Client: What are the two sequences?

Consultant: The target is a Small EDRK-rich factor-like N-terminal domain-containing protein from Flavilitoribacter nigricans: MAASAQTATPKVADRQVNQQKRIIKGAKDGEVSKKEAVRLERQQKRINRSKKRAKADGEVTKKERAKLHARQNKASRNIKRAKKNNN

The starting binder is a nanobody, numbered sequentially: QVQLQESGGGLVQPGGSLTLSCAASGYVFWLYTMGWFRQAPGKENEGVAAIGGIDGDTTYADSVKGRFTISRDNAKDTVYLRMNSLKPEDTAIYYCASAYFLSLDPSEYNYWGQGTQVTVSS

In silico complex, binder last:
Amino acid sequence: MAASAQTATPKVADRQVNQQKRIIKGAKDGEVSKKEAVRLERQQKRINRSKKRAKADGEVTKKERAKLHARQNKASRNIKRAKKNNN
Amino acid sequence: QVQLQESGGGLVQPGGSLTLSCAASGYVFWLYTMGWFRQAPGKENEGVAAIGGIDGDTTYADSVKGRFTISRDNAKDTVYLRMNSLKPEDTAIYYCASAYFLSLDPSEYNYWGQGTQVTVSS
Repeated sequence: MAASAQTATPKVADRQVNQQKRIIKGAKDGEVSKKEAVRLERQQKRINRSKKRAKADGEVTKKERAKLHARQNKASRNIKRAKKNNN
Repeated sequence: QVQLQESGGGLVQPGGSLTLSCAASGYVFWLYTMGWFRQAPGKENEGVAAIGGIDGDTTYADSVKGRFTISRDNAKDTVYLRMNSLKPEDTAIYYCASAYFLSLDPSEYNYWGQGTQVTVSS
């Protein structure tokens, strides 16, 4: 990897904002149903709680950050799937 | 552009009641968490109450539990804070704010209103 997490790999917090924007836009545009938006939002809330717990233990370790990104990868796929299901 | 406008502040006697309103525009209101925060002179901004957009989950600061109720009307894009049994300690500028996630931490809030003054005095 040629760049740091700040310049090449989005931070967990930046991904949270971007995924929330995707859910909101999908719901606004009608691509994501209200029930699917609720499910996706609950997943975002679980990820946010995990982030807070990891930060409360001190500095977020590389292992903890990798786990958060893995959960965000799954959330990203779920957002994409929800948009396809309602098209 | 997201805009939040508080109203309903004023002067009230101890033991009295007051309801604050916050009108929101410029976004998909029902998807956002809304919160009420307050700041008294010389004190840090503190979370008072928050309500989730989709679930409607609520959380309250311990100092206001049982006295304050947060609610929302998604048809009017408005969040409310009903304040009962008011004390002089509740005197502050109250701010409406919006976030992605339920929280009483002001640093997690993205959009802020201008504030409305609540004064509890004889």

Client: And the site?

Consultant: It is a helical surface running from target A13 to K52, where the starting nanobody has no reliable pose. Every structure and outcome here is computed, with no assay behind it. Mutations are always in the binder, and each mutant is compared with the parent sequence, the best so far.

Client: Is M34I+I54V predicted to bind more strongly than the start?

Consultant: Yes, much more strongly, so it becomes the parent sequence. A defined pose appears, with V54 in CDR2 against target V38 and E41. Binder I34 in CDR1 makes no consistent contact, so any effect is presumably indirect. Their contributions cannot be separated.

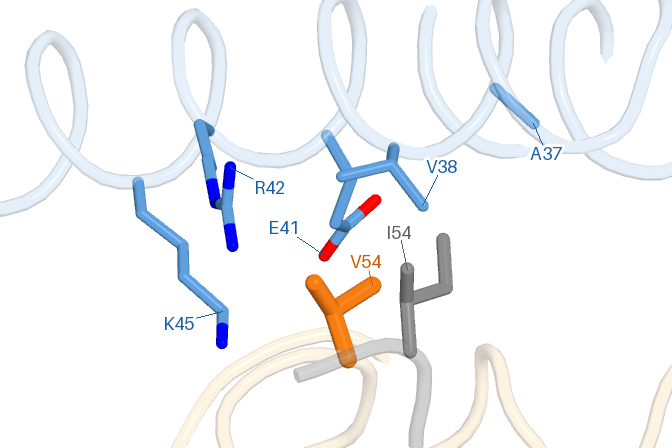
I54V near target V38 and E41, with the old side chain gray, the new one orange and target residues blue. The close-ups each come from a single predicted structure, whose polar contacts are dashed; some don't hold up in repeat predictions, and the text doesn't count them.

Client: Is G53W+D55W expected to enhance or reduce affinity?

Consultant: Expected to reduce it greatly. The tryptophans reach target V38, E41 and K45, but CDR2 loses G53's backbone hydrogen bond to K45 and D55's salt bridge with R42. Bulk seems a poor substitute for these polar links.

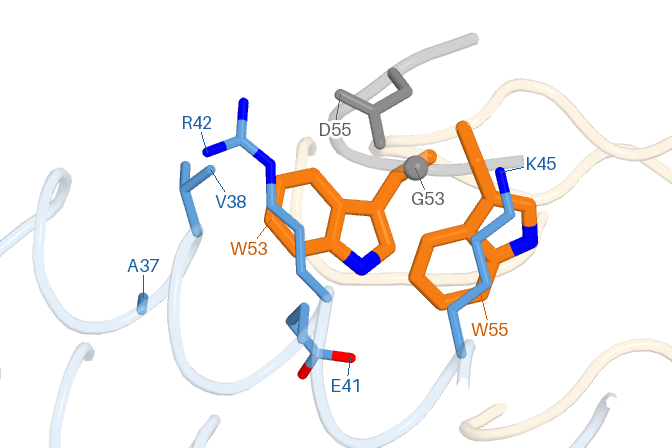
G53W+D55W near target V38, E41, R42 and K45.

Client: How should Y32S+F101S rank against the parent sequence?

Consultant: Far below in predicted binding, with no dependable pose. Y32 in CDR1 rests on target I24, and F101 in CDR3 on Q16, Q20, Q44 and N48. Serines probably cannot cover that surface.

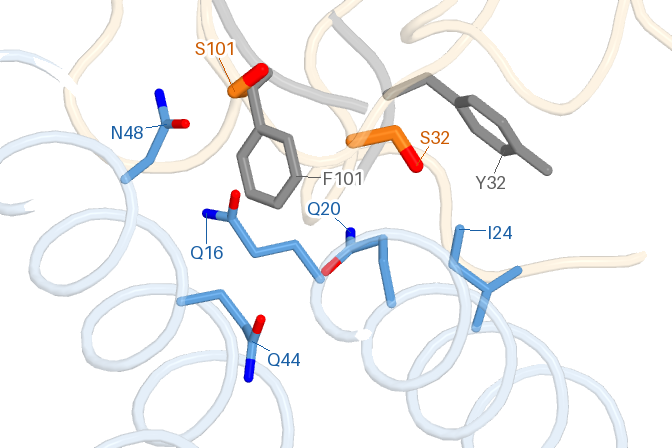
Y32S+F101S near target Q16, Q20, I24 and N48.

Client: Is predicted binding diminished in W30F+V54G?

Consultant: Yes, sharply. F30 keeps tryptophan's contacts with target K34, A37 and V38, and binder L31 gains A37, but G54 leaves V38 and only grazes E41. Losing valine's packing is a plausible cause, though the smaller ring may also matter.

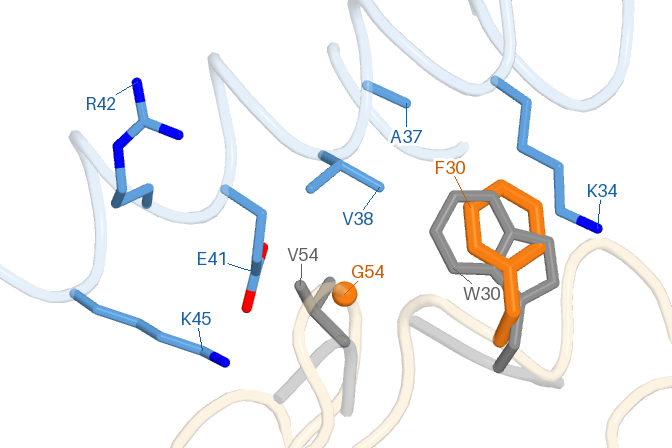
W30F+V54G near target K34, A37, V38 and E41.

Client: True or false: Y32M+L102Q is predicted to favor binding.

Consultant: False; it is predicted to disfavor it. Q102 retains leucine's backbone hydrogen bond to target K52, while M32 loses steady contact with I24. A flexible chain may sit there less well than a ring.

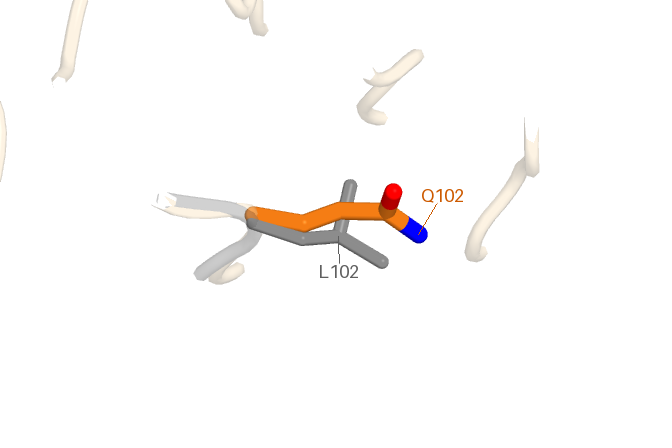
L102Q, with no target residue close enough to be drawn.

Client: Is G53A+L102D a stronger predicted binder than the parent sequence?

Consultant: Yes, stronger, and both mutations carry forward. A53 keeps the backbone bond to target K45 and adds packing on E41. D102 keeps the K52 bond, adding another to N48 and a salt bridge with K45. Binder L31 gains Q20 and A37, and Y100 gains K21, while F101 leaves Q44. An acid plausibly suits these lysines, but either mutation could drive the gain.

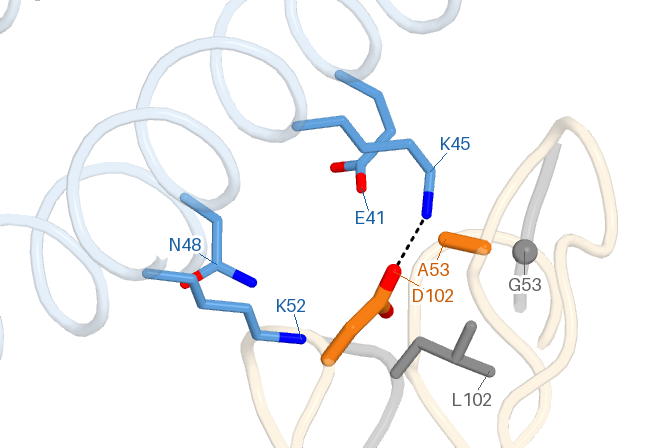
G53A+L102D near target E41, K45, N48 and K52.

Client: Should L31K+G52F raise or lower affinity?

Consultant: It is expected to lower it greatly, and the pose becomes uncertain. Lysine puts a charge where L31 meets nonpolar target I24 and A37. Binder G52 only brushes K45, but a ring there could crowd CDR2.

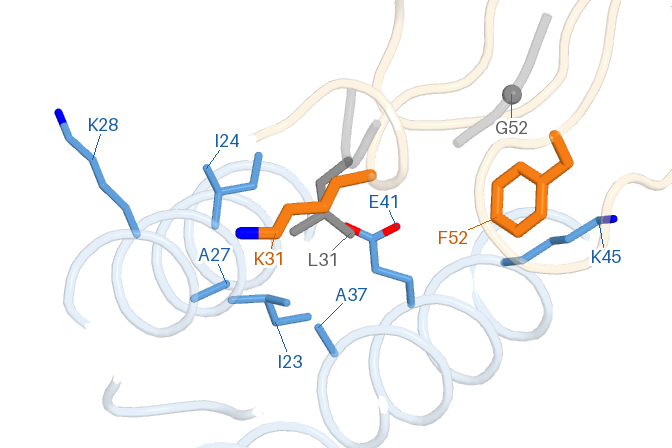
L31K+G52F near target I24, A37 and K45.

Client: Where does L31A+Y100K rank?

Consultant: Far below the parent sequence in the predictions, without a settled pose. Alanine shortens L31's reach, and lysine replaces a ring spanning target V17, Q20, K21 and I24. Repulsion from K21 may add to the cost.

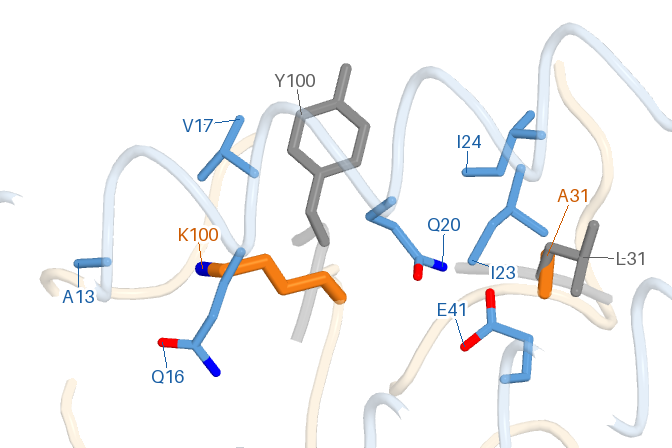
L31A+Y100K near target V17, Q20 and I24.

Client: Does L31Q+D57E diminish predicted binding?

Consultant: Yes, severely, leaving no trustworthy pose. Glutamine makes a nonpolar contact polar. Glutamate keeps the charge that pairs D57 with target K45, but its extra length might misplace it.

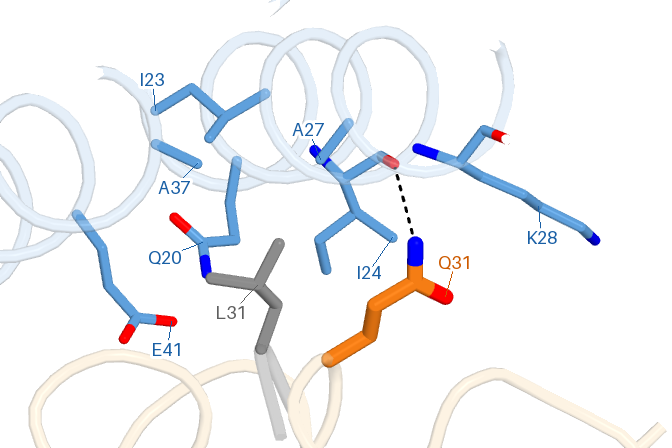
L31Q near target Q20, I24 and A37.

Client: True or false: Y100R+F101T should favor binding.

Consultant: False; it is predicted to disfavor it heavily, and no clear pose remains. Both CDR3 rings go, including F101's cover of target Q16, V17 and N48. Arginine also brings positive charge to an already basic surface.

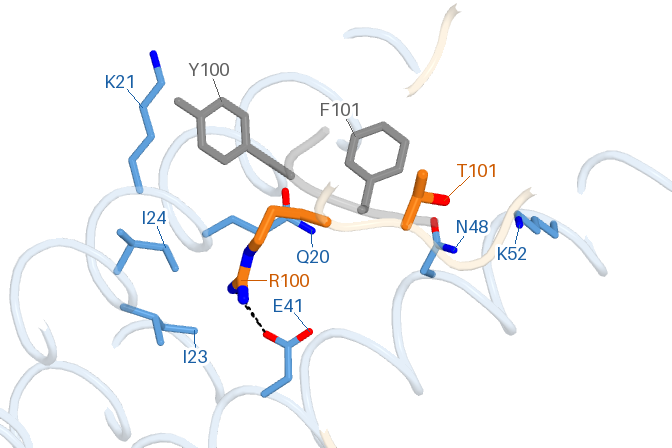
Y100R+F101T near target Q20, K21, I24 and N48.

Client: Is L31A+D102E predicted to be stronger?

Consultant: No, much weaker, with an unresolved pose. Trimming L31 may loosen the hold on target I24 and A37, and glutamate may overshoot aspartate's fit at K45. Neither is tested alone.

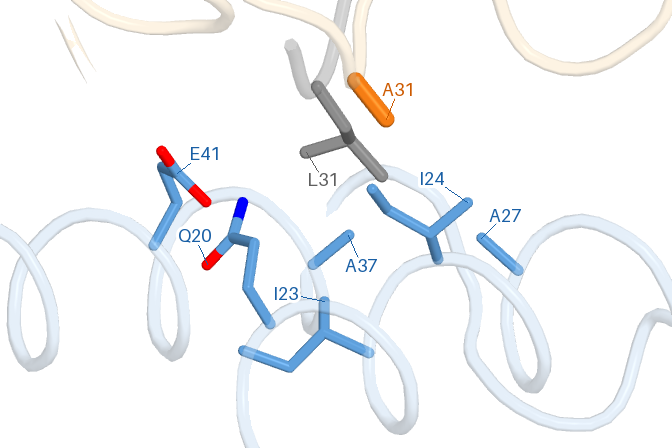
L31A near target Q20, I24 and A37.

Client: Is A53K+D57Y expected to be enhancing or reducing?

Consultant: Expected to be strongly reducing. K53 gains a salt bridge with target E41 and a hydrogen bond to Q20, but loses the backbone bond to K45, and Y57 gives up the K45 salt bridge. Binder V54 and F101 gain contacts while W30 and L31 lose some. The new links apparently cannot replace the old.

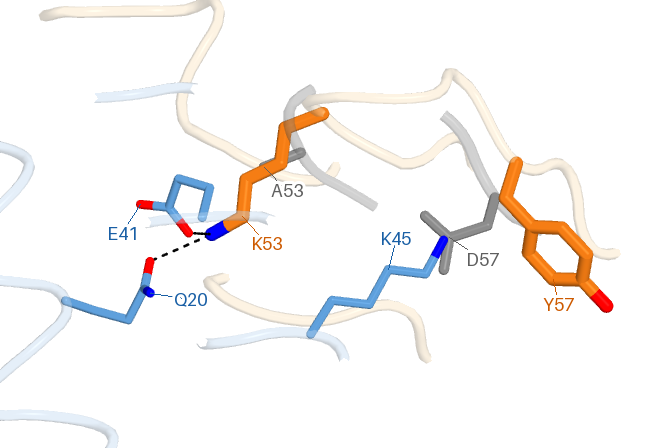
A53K+D57Y near target Q20, E41 and K45.

Client: How should Y32F+V54I rank?

Consultant: Below the parent sequence in predicted binding. F32 still meets target I24, and I54 adds R42 to V38 and E41. However, D102's salt bridge disappears, along with L31's packing on A37 and A53's on E41. Even conservative swaps seem able to shift the fit.

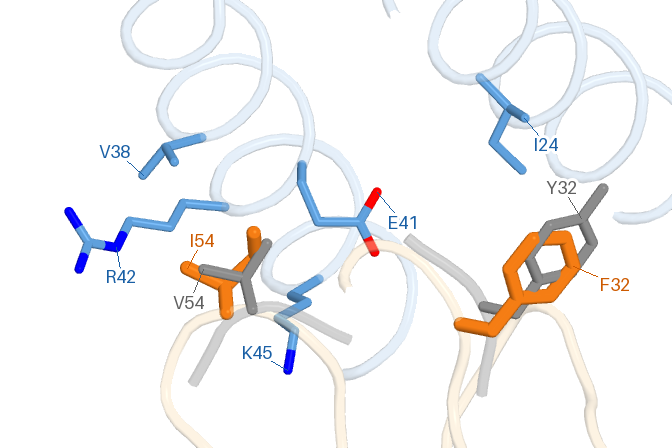
Y32F+V54I near target I24, V38, E41 and R42.

Client: Is modelled binding diminished in V28N+Y100Q?

Consultant: Yes, greatly. In CDR1, N28 trades valine's packing on target I24 and K28 for A27 and a hydrogen bond to I24's backbone. Q100 hydrogen-bonds to Q20 but abandons V17, K21 and I24, and D102's salt bridge goes too. The added bonds probably cannot repay these losses.

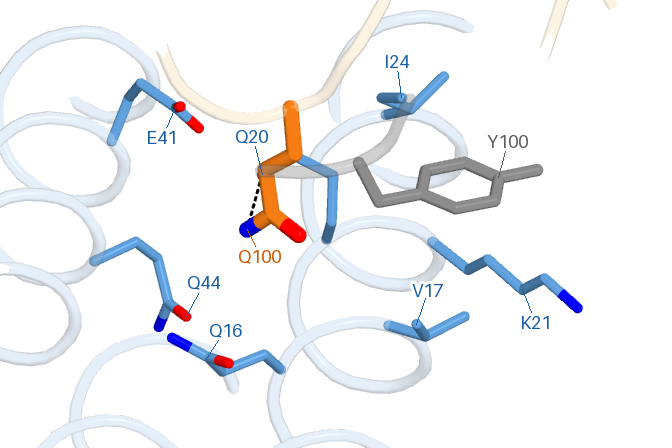
Y100Q near target V17, Q20, K21 and I24.

Client: True or false: D55E+F101E is expected to favor binding.

Consultant: False; it is expected to disfavor it strongly, with no credible pose. E55 lengthens the acid paired with target R42, and E101 replaces a ring with a charge beside V17. Extra negative charge alone does not seem enough for this basic target.

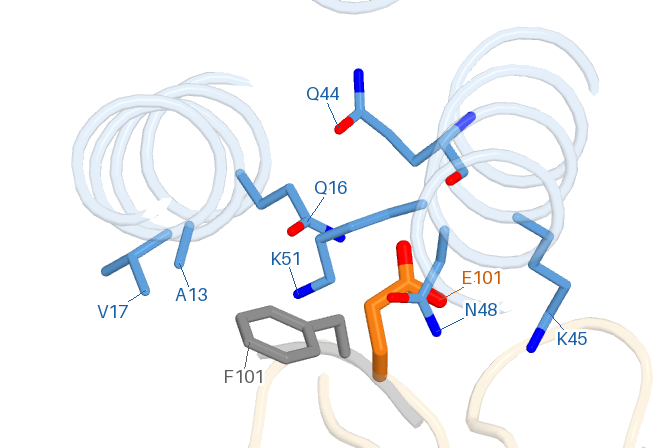
F101E laid onto the parent sequence's pose, near target Q16, V17 and N48.

Client: Is Y32Q+A53L a stronger predicted binder?

Consultant: No, far weaker. Q32 hardly reaches target I24, and L53 keeps E41 but loses the K45 backbone bond. Binder W30, L31 and Y100 also shed contacts. Leucine may be too bulky here, like tryptophan and lysine.

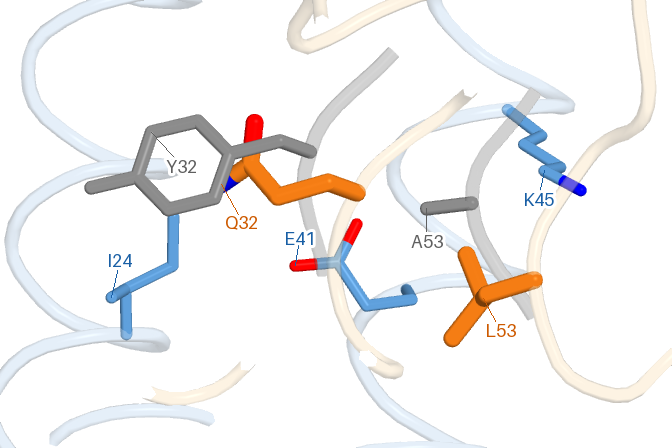
Y32Q+A53L near target I24, E41 and K45.

Client: Would L31E+F101V enhance or reduce affinity?

Consultant: It is expected to reduce it greatly, and no firm pose emerges. Glutamate puts a charge against target I24 and A37, while valine is probably too short to span Q16, V17 and N48.

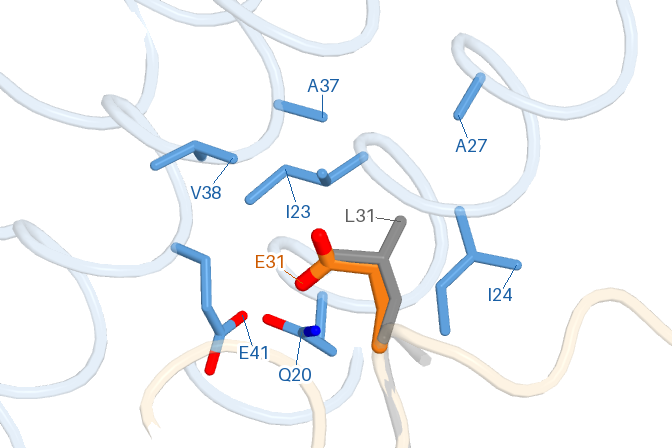
L31E laid onto the parent sequence's pose, near target Q20, I24 and A37.

Client: Which design is best overall?

Consultant: The one carrying M34I+G53A+I54V+L102D, with a well-defined modelled interface and far better predicted binding than the start: QVQLQESGGGLVQPGGSLTLSCAASGYVFWLYTIGWFRQAPGKENEGVAAIGAVDGDTTYADSVKGRFTISRDNAKDTVYLRMNSLKPEDTAIYYCASAYFDSLDPSEYNYWGQGTQVTVSS

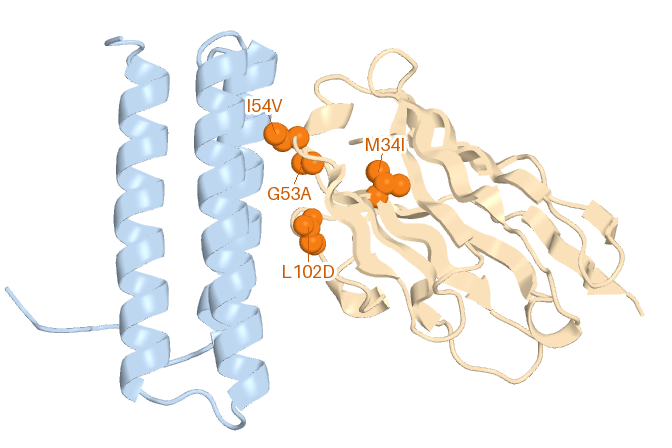
The final complex, with the target pale blue, the binder pale orange and side chains that differ from the start as orange spheres.

Client: What does this target want from a binder?

Consultant: The predictions favor hydrophobic cover along the helices, with short acids beside the basic residues. Binder V28, L31, Y32 and Y100 gather around target I24, W30 and V54 cover V38, and Y100 and F101 cover V17. Aspartates suit 55, facing target R42, and 57 and 102, facing K45. A small residue at 53 preserves the backbone bond to K45.

Since the mutations come in pairs, these preferences are inferences. The predictions argue against bulk at binder 52 and 53, shrinking or charging L31, lengthening the aspartates, and giving up the rings at 32, 100 and 101.